Mutating a minibinder against a DUF4352 domain-containing protein

The binder covered a surface made mostly of β-strands on a DUF4352 domain-containing protein from Verrucomicrobiales. Aromatic rings and valines gave this surface a hydrophobic character, with polar and charged side chains alongside them. All structures and binding effects described here were computed rather than measured, and may be mistaken.

Target sequence: MKTITLLFATGLIFLANSKATETPKPLLQVSAKKQVLGTDRDSFGKAVRNNQKTITLRVTLFNTSGKAVAESVLAGNALISRAGEFKEGIARESLGTVKVPAMKPNEKLTLDLGEITLSEVEWGKRKFEESLEEWQVTCSQGEVEIGKAESSDRYALLSKDAATSDPQRKGRLNPDPRRFPRR

Starting binder, 65 residues: SDKDKVFMLMWEVHANEDGDFDEMIRMLEELKEKNKGKDDYLVGVIEWTLKKAYKKKKAQELRNQ

Folding the sequences together gives this model.
């Protein structure tokens, strides 16, 4: 009785520990960081100003799989908050895709995704501001994801509420015309 | 208000690289004429915004050649 119970308890402990490994190790370790590529500032008097930042995500890929990894595609998305007197919300903006060459075992590679311009406009106490809230980068071979990083666990939650391709925003990644209310 | 419309157009011009700048410029020119001689500061803000809109329109045209 005691010996059989002890063996079952040991087996249950091993099974419980097996649950901690349900997330398989990706072929590539992925990390990313916001990188400011440039700024542009302009003003009218003391009270009216524009500040624009051009950003990318700088992505580091690390092949820890122990074997060569064939070429892949790196993709990124950013969640951009837009906040101001007339509008508040979150938009999803694509950072495009970048081809990743084949990677040797233990190779590291650093790549920049596409660019997004974030604007701040002020007129006295009136302000419109765009900010990077969250981001996601994925590395894939066809439909198979081989690496992923997110800025935080909040990306998935906020992404559900985000608008894709804000029609009032134009940039390198959002070419749609913006319509202003007529009359 | 016209100030509200100008602020919205400031946002549209500064937030877009590939917007409908012809429409934005038309609206700004209309607001400029409406306020000319009535509110010189507002006209100044409109002209500052127009300068940016024309610059971005030219850049857009060069990209699309």
């Amino acid at each position: 009785m005691k010996t059989i119970t002890l063996l079952f308890a040991t087996g249950l402990i091993f099974l419980a520990n097996s649950k901690a490994t349900e997330t398989p190790k990706p072929l590539l370790q992925v990390s990313a960081k916001k990188q400011v590529l440039g700024t542009d500032r302009d003003s009218f008097g003391k009270a009216v100003r524009n500040n624009q930042k051009t950003i990318t995500l700088r992505v580091t890929l690390f092949n820890t799989s122990g074997k060569a990894v064939a070429e892949s595609v790196l993709a990124g998305n950013a969640l951009i908050s837009r906040a101001g007197e007339f509008k508040e919300g979150i938009a999803r903006e694509s950072l495009g895709t970048v081809k990743v060459p084949a990677m040797k075992p233990n190779e590291k590679l650093t790549l920049d995704l596409g660019e997004i311009t974030l604007s701040e406009v002020e007129w006295g106490k009136r302000k419109f501001e765009e900010s990077l809230e969250e981001w996601q980068v994925t590395c894939s071979q066809g439909e198979v994801e081989i690496g992923k990083a997110e800025s935080s666990d909040r990306y998935a939650l906020l992404s559900k509420d985000a608008a894709t391709s804000d029609p009032q925003r134009k940039g390198r990644l959002n070419p749609d015309p913006r319509r202003f209310p007529r009359r | 208000s016209d100030k509200d419309k100008v602020f919205m157009l400031m946002w549209e011009v500064h937030a877009n690289e590939d917007g409908d700048f012809d429409e934005m410029i038309r609206m700004l020119e209309e607001l400029k004429e409406k306020n000319k001689g009535k509110d010189d500061y507002l006209v100044g803000v409109i002209e500052w915004t127009l300068k940016k809109a024309y610059k971005k329109k030219k850049a857009q045209e060069l990209r699309n050649q």

The starting design engaged the target mainly through helices 1 and 3. Binder residues Lys3, Val6, Phe7, Met10, Tyr41, Leu42 and Val45 gathered around target Trp123. Binder Trp11 rested against target Lys87 and Phe128, while binder His14 and Trp48 combined packing with hydrogen bonds. Each round applied mutations to the incumbent, the best design up to that point.

Round 1. Met10Ser/Glu17Asn/Lys56Gln gave a far poorer predicted binder than the starting design. Met10, in helix 1, had packed against target Val121 and Trp123, whereas loop residue Glu17 and helix 3 residue Lys56 had only grazed the area around target Gln52. The variant could not be placed reliably on the target. Trading a long nonpolar side chain for a small hydroxyl at position 10 was the likeliest cause, though it was not tested alone.

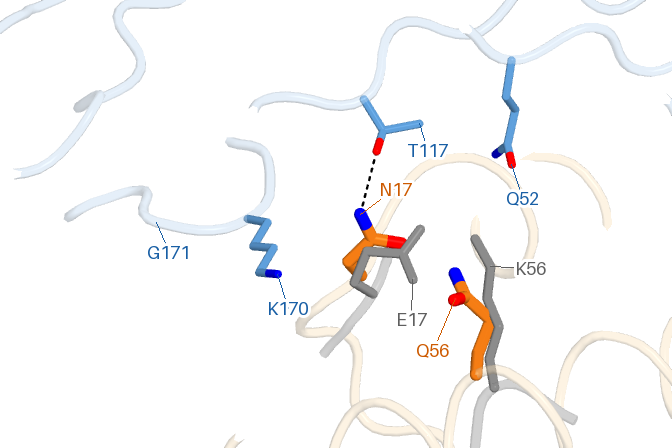
Glu17Asn and Lys56Gln are shown with old side chains in gray, new ones in orange, and target Gln52, Thr117, Lys170 and Gly171 in blue. Dashes in these pictures mark polar contacts in a single prediction; a bond that most other predictions lack is treated as absent in the text.

Round 2. With Glu12Val/Leu42Val/Trp48Lys, predicted affinity decreased sharply. In helix 3, Trp48 had lain across target Phe44, Val48 and their neighbours, hydrogen bonding to target Asp42 and the Ser43 backbone. Leu42 had touched target Trp123, and Glu12 had no lasting partner. No dependable pose emerged. Lysine could in principle pair with an aspartate, but it lacks a broad ring face, so lost packing was a plausible contributor.

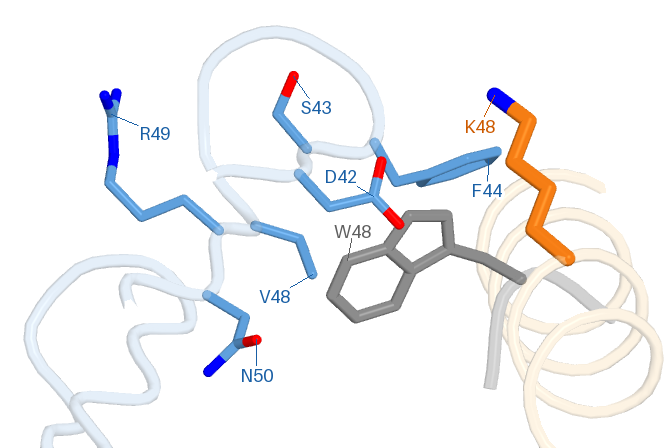
Trp48Lys is overlaid on the incumbent's pose beside target Asp42, Phe44, Val48 and Asn50.

Round 3. Met10Arg/Glu17Lys was far inferior by the score, and its binding mode was unresolved. Arginine retained length at position 10 but brought a charge to where methionine had met target Val121 and Trp123. Together with round 1, this suggested a need for a nonpolar side chain there, although both variants also replaced Glu17.

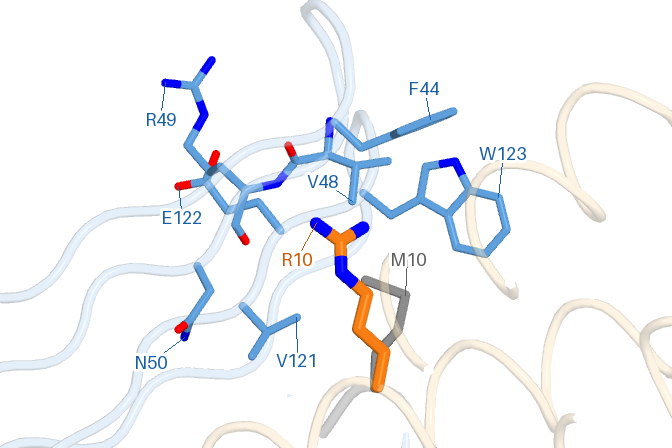
Met10Arg is overlaid on the incumbent's pose among target Phe44, Val48, Val121 and Trp123.

Round 4. Ala15Gln/Val45Tyr was predicted to weaken binding greatly. Val45 had fitted against target Phe44 and Trp123, and Ala15, at the end of helix 1, had lightly brushed target Ser119, Glu130 and Arg169. Both replacements were larger and may have crowded the interface, but there was no trustworthy structure in which to check.

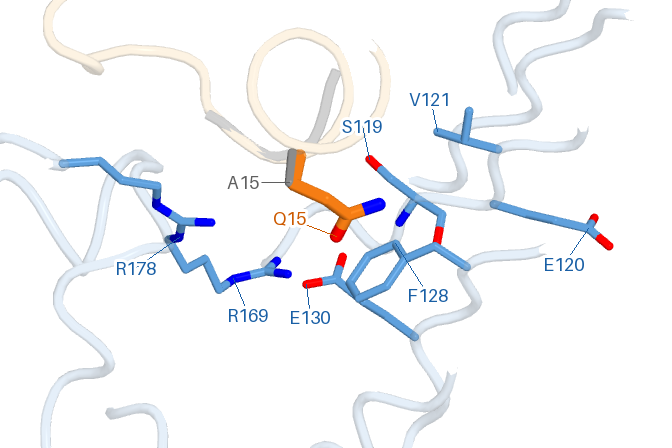
Ala15Gln is superimposed on the incumbent's pose near target Ser119, Phe128, Glu130 and Arg169.

Round 5. Lys3Met/Glu12Tyr/Asn16His produced a much poorer predicted binder. Met3 kept the contact with target Trp123 and packed against target Arg126, removing a close approach of like charges. Tyr12 reached target Phe180, and binder Phe7 and Met10 picked up target Glu85 and Val48, respectively. In the loop, His16 lost the contact that asparagine had made with target Arg169. These mostly favorable-looking changes did not explain so large a decline.

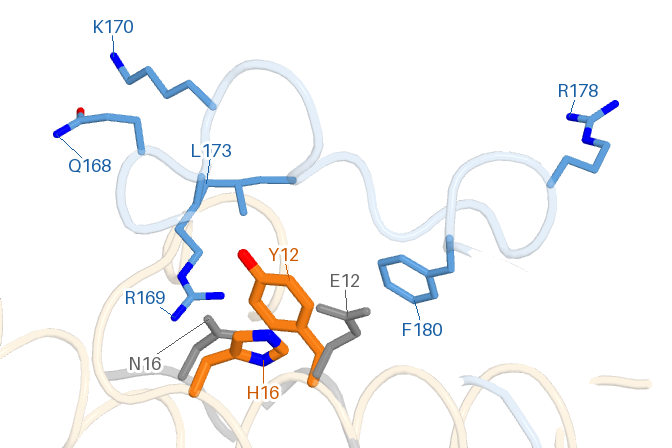
Glu12Tyr and Asn16His appear with target Arg169, Leu173, Arg178 and Phe180.

Round 6. Predicted affinity decreased with Glu12Ala/Glu23Gln. Neither glutamate had held a stable contact with the target. Ala12 now skimmed target Leu173, and Gln23, in helix 2, skimmed target Asn174 and Pro175. Binder Met10 and Trp11 also gained packing, against target Val48 and Leu173. The contacts offered no clear reason for the loss, though removing two negative charges may have mattered.

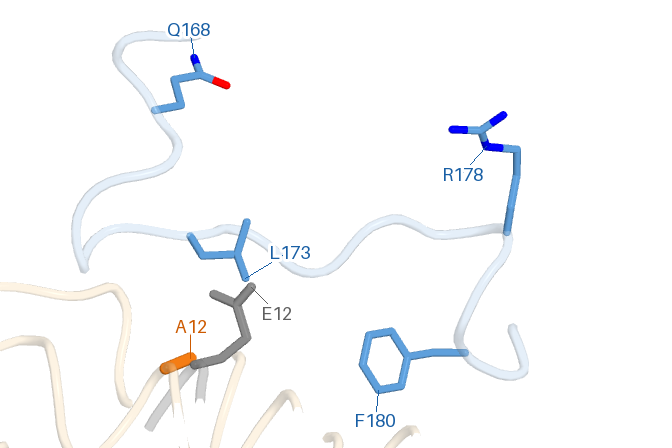
Glu12Ala appears with target Gln168, Leu173, Arg178 and Phe180.

Round 7. Glu12Gln/Ala15Asp/Asn16Asp was greatly inferior by the score. Ala15 had sat at the edge of contact with target Glu130, and Asn16 had leaned on target Arg169. The variant had no reliable placement. Adjacent aspartates at the end of helix 1 could have destabilized the helix or been repelled by that glutamate.

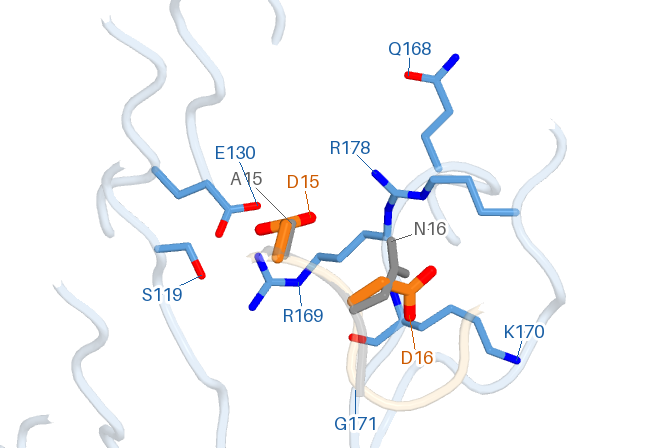
Ala15Asp and Asn16Asp are overlaid on the incumbent's pose near target Ser119, Glu130 and Arg169.

Round 8. Phe7Tyr/Leu9Phe/Tyr41Phe was predicted to weaken binding severely, leaving the starting design as the incumbent. Phe7 had nestled among target Phe86, Trp123, Arg126 and Lys127, Tyr41 had met target Phe44 and Trp123, and Leu9 had made no persistent contact. The modelled complex was too uncertain to interpret. A hydroxyl added in an enclosed site can be costly without a partner, but the hydroxyl removed at position 41 or the bulk added at position 9 could also have been responsible.

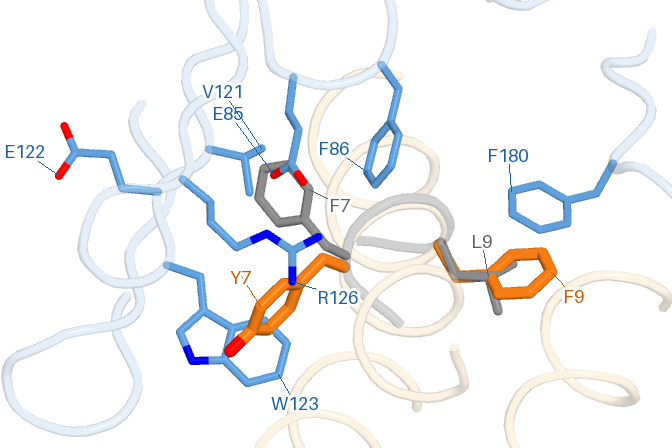
Phe7Tyr and Leu9Phe are superimposed on the incumbent's pose with target Phe86, Trp123, Arg126 and Phe180.

Round 9. Gly44Phe/Lys56Thr yielded a far poorer predicted binder, with no well-defined pose. Both sites lay in helix 3, where binder Gly44 had just reached target Phe44 and Lys56 had grazed target Gln52. Rather than stacking on the target's ring, the new phenylalanine may have blocked a close approach that glycine allowed.

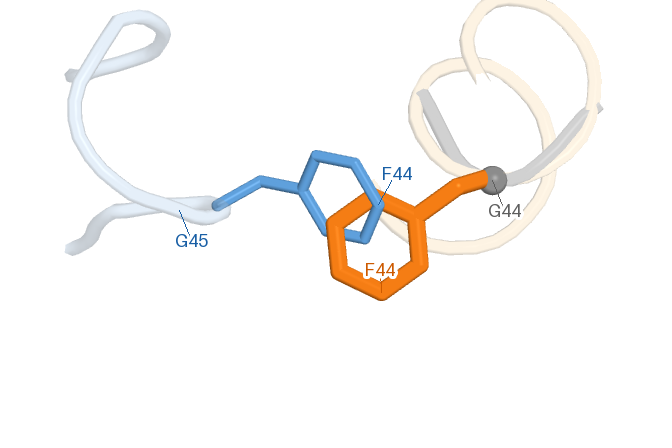
The binder's Gly44Phe is overlaid on the incumbent's pose opposite target Phe44 and Gly45.

Round 10. Predicted affinity increased with His14Gln/Glu17Asp/Asp18Glu, and all three mutations were carried forward. His14 had packed against target Asn50 and Val121, with backbone hydrogen bonds to target Gln52 and Ser119. Gln14 kept all of these except the Ser119 bond, and its side chain added hydrogen bonds to target Asn50 and the Asn51 backbone. A flexible amide, able both to donate and to accept, plausibly suited this polar stretch of strand. The binder's loop loosened its hold, with Asp17 making no stable contact and Glu18 exchanging packing against target Lys170 for glancing contact with Gly171 and Asn174. The pose also shifted, bringing binder Phe7 against target Val121 and Glu122, and binder Met10 against target Val48. The gain could not be assigned to any one mutation.

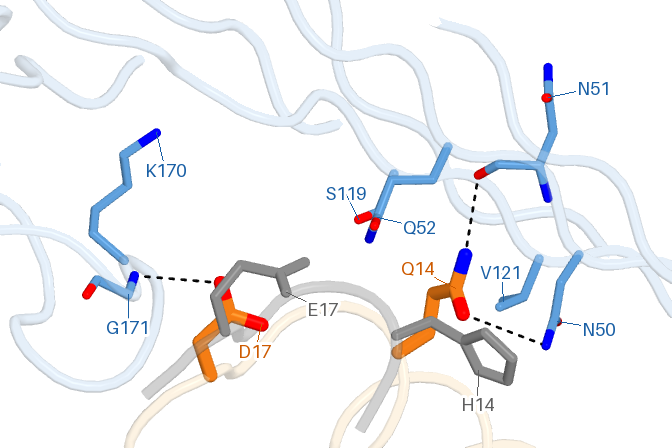
His14Gln and Glu17Asp appear with target Asn50, Asn51, Gln52, Ser119 and Val121.

Round 11. Gln14Ser/Glu18Asn/Arg63Lys was inferior to the new incumbent by the score. Ser14 hydrogen bonded to target Asn50, Gln52 and Ser119 but lacked glutamine's packing and its bond to the target's Asn51 backbone. Asn18 only brushed target Gln168, and position 63 stayed off the interface. As the pose shifted, binder Glu12 gained target Leu173, but Trp11 lost target Ser119 and Glu130, and Tyr41 lost target Val48. The result suggested that a short side chain's hydrogen bonds did not make up for lost packing.

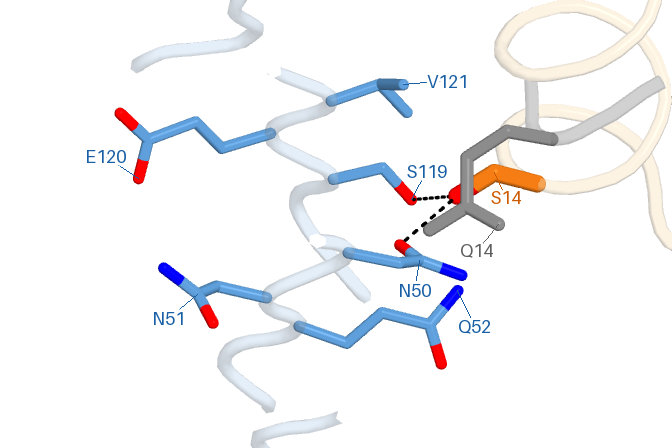
Gln14Ser is drawn beside target Asn50, Gln52, Ser119 and Val121.

Round 12. Asp4Tyr/Phe7Glu was predicted to weaken binding drastically. Asp4 had formed a salt bridge with target Arg126, despite lying near the like charge of target Glu85. Phe7 had contacted target Val121, Glu122, Trp123, Arg126 and Lys127. No credible pose was found, probably because the pair removed the bridging aspartate and replaced a central aromatic ring with a charge.

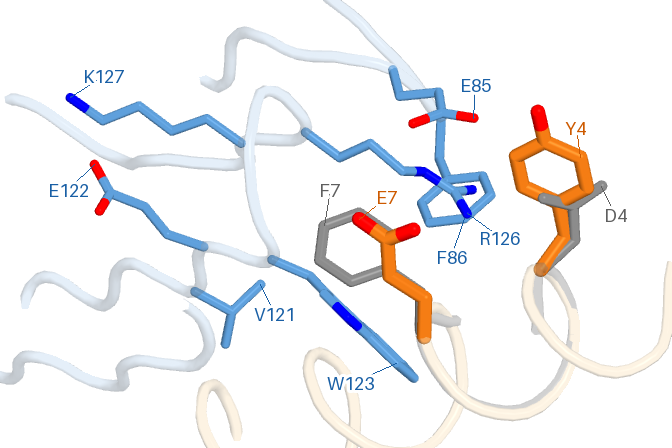
Asp4Tyr and Phe7Glu are overlaid on the incumbent's pose with target Glu85, Trp123, Arg126 and Lys127.

Round 13. Met24Glu/Gly44Ile made a much poorer predicted binder, whose position on the target was uncertain. Met24, in helix 2, had no regular target contact, so a charge there may have acted through the binder's own fold. Isoleucine again put bulk opposite target Phe44, consistent with the crowding inferred in round 9, though neither round isolated position 44.

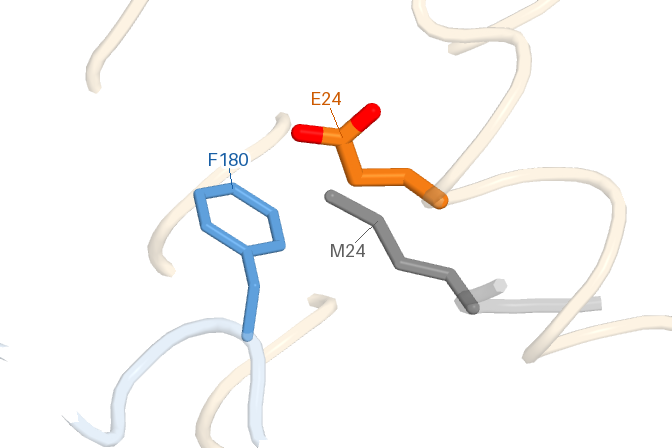
Met24Glu is drawn with target Phe180.

Round 14. Predicted affinity decreased steeply with Phe7Tyr/Ala15Gly/Leu42Asn. Phe7 and Leu42 had flanked target Trp123 from different helices, and both became more polar. Ala15 had only grazed target Ser119, but glycine could have frayed the end of helix 1. With no dependable pose, these explanations remained inferences.

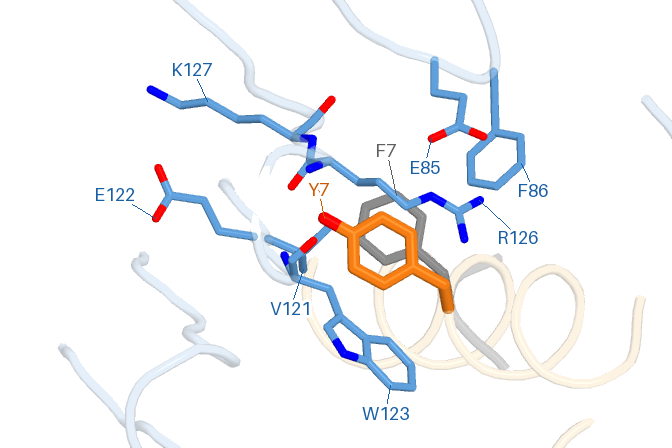
Phe7Tyr is superimposed on the incumbent's pose among target Phe86, Val121, Trp123 and Arg126.

Round 15. Trp11Val/Trp48Tyr was predicted to strengthen binding, and the variant became the incumbent. Val11 kept tryptophan's hydrophobic partners, target Val121 and Phe128, and gave up the polar Ser119 and Glu130. Tyr48 covered less of the target but retained packing against Ser43, Phe44 and Val48, and it hydrogen bonded to Asn50 as well as Asp42. Its hydroxyl, unlike an indole NH, can both donate and accept, which may have suited those partners. Elsewhere, binder Tyr41 gained a hydrogen bond to target Trp123 and lost contact with target Val48, while Gln14 lost its bond to the target's Asn51 backbone. The contributions of the two mutations were not separated.

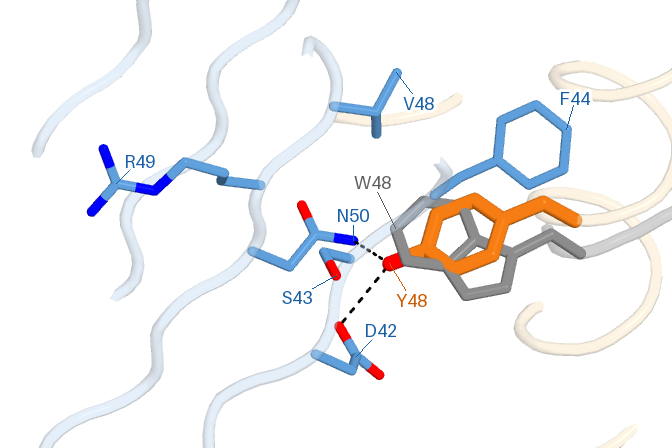
Trp48Tyr appears with target Asp42, Ser43, Phe44, Val48 and Asn50.

Round 16. Asp4Lys/Tyr41Trp was inferior by the score and was not kept. The binder adopted a different pose, in which Lys4 paired with target Asp40, replacing aspartate's salt bridge to target Arg126. Tyr41 had engaged target Phe44 and Trp123, whereas Trp41 lay among target Arg82, Phe86, Lys87 and Phe128 and hydrogen bonded to the Lys87 backbone. Repulsion from Arg126, the larger ring, or both may have disfavored the earlier arrangement.

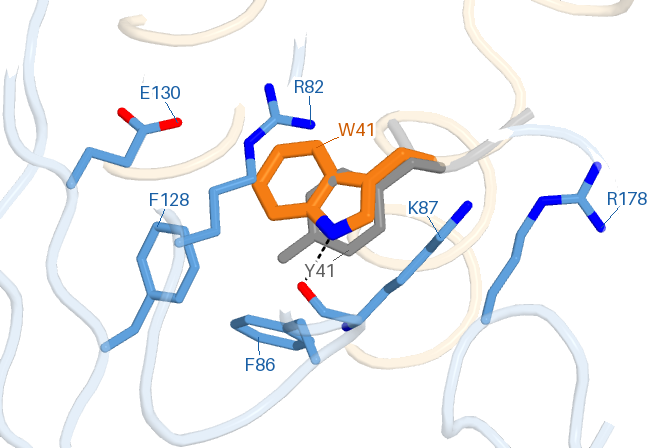
Tyr41Trp is shown with the old binder laid onto the new pose, near target Arg82, Phe86, Lys87 and Phe128.

The best design overall came from round 15. It carried Trp11Val/His14Gln/Glu17Asp/Asp18Glu/Trp48Tyr, had a confidently modelled interface, and was a far better predicted binder than the start.

Final binder: SDKDKVFMLMVEVQANDEGDFDEMIRMLEELKEKNKGKDDYLVGVIEYTLKKAYKKKKAQELRNQ

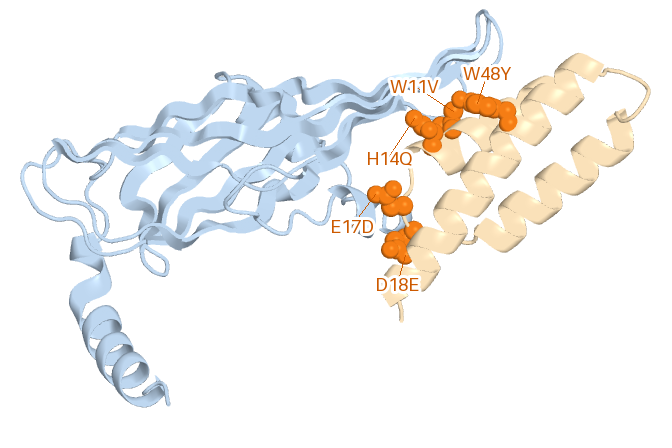
The whole final complex is shown with the target in pale blue, the binder in pale orange, and side chains that differ from the start as orange spheres.

The predictions favored a binder that enclosed target Trp123 and covered the neighbouring Phe44, Val48, Val121 and Phe128 with nonpolar side chains. Binder Phe7 and Met10 were central in helix 1, supported by Val6, a compact Val11 and a small Ala15. Tyr41, Leu42 and Val45 completed the cluster from helix 3. At its polar border, the favored side chains both packed and hydrogen bonded, as Tyr48 did with its ring on target Phe44 and its hydroxyl between target Asp42 and Asn50. Binder Gln14 lay against target Asn50 and bonded to Gln52 through its backbone, while binder Asp4 and Lys52 supplied opposite charges for target Arg126 and Asp42.

The predictions disfavored variants with more polar or charged residues at binder positions 7, 10 or 42, added bulk at 44 or 45, replacements for Ala15, serine at 14, or lysine at 4 or 48. Because every round combined mutations, these were patterns rather than isolated effects. Overall, they favored a close hydrophobic fit edged with matched polar groups over larger side chains or extra peripheral contacts.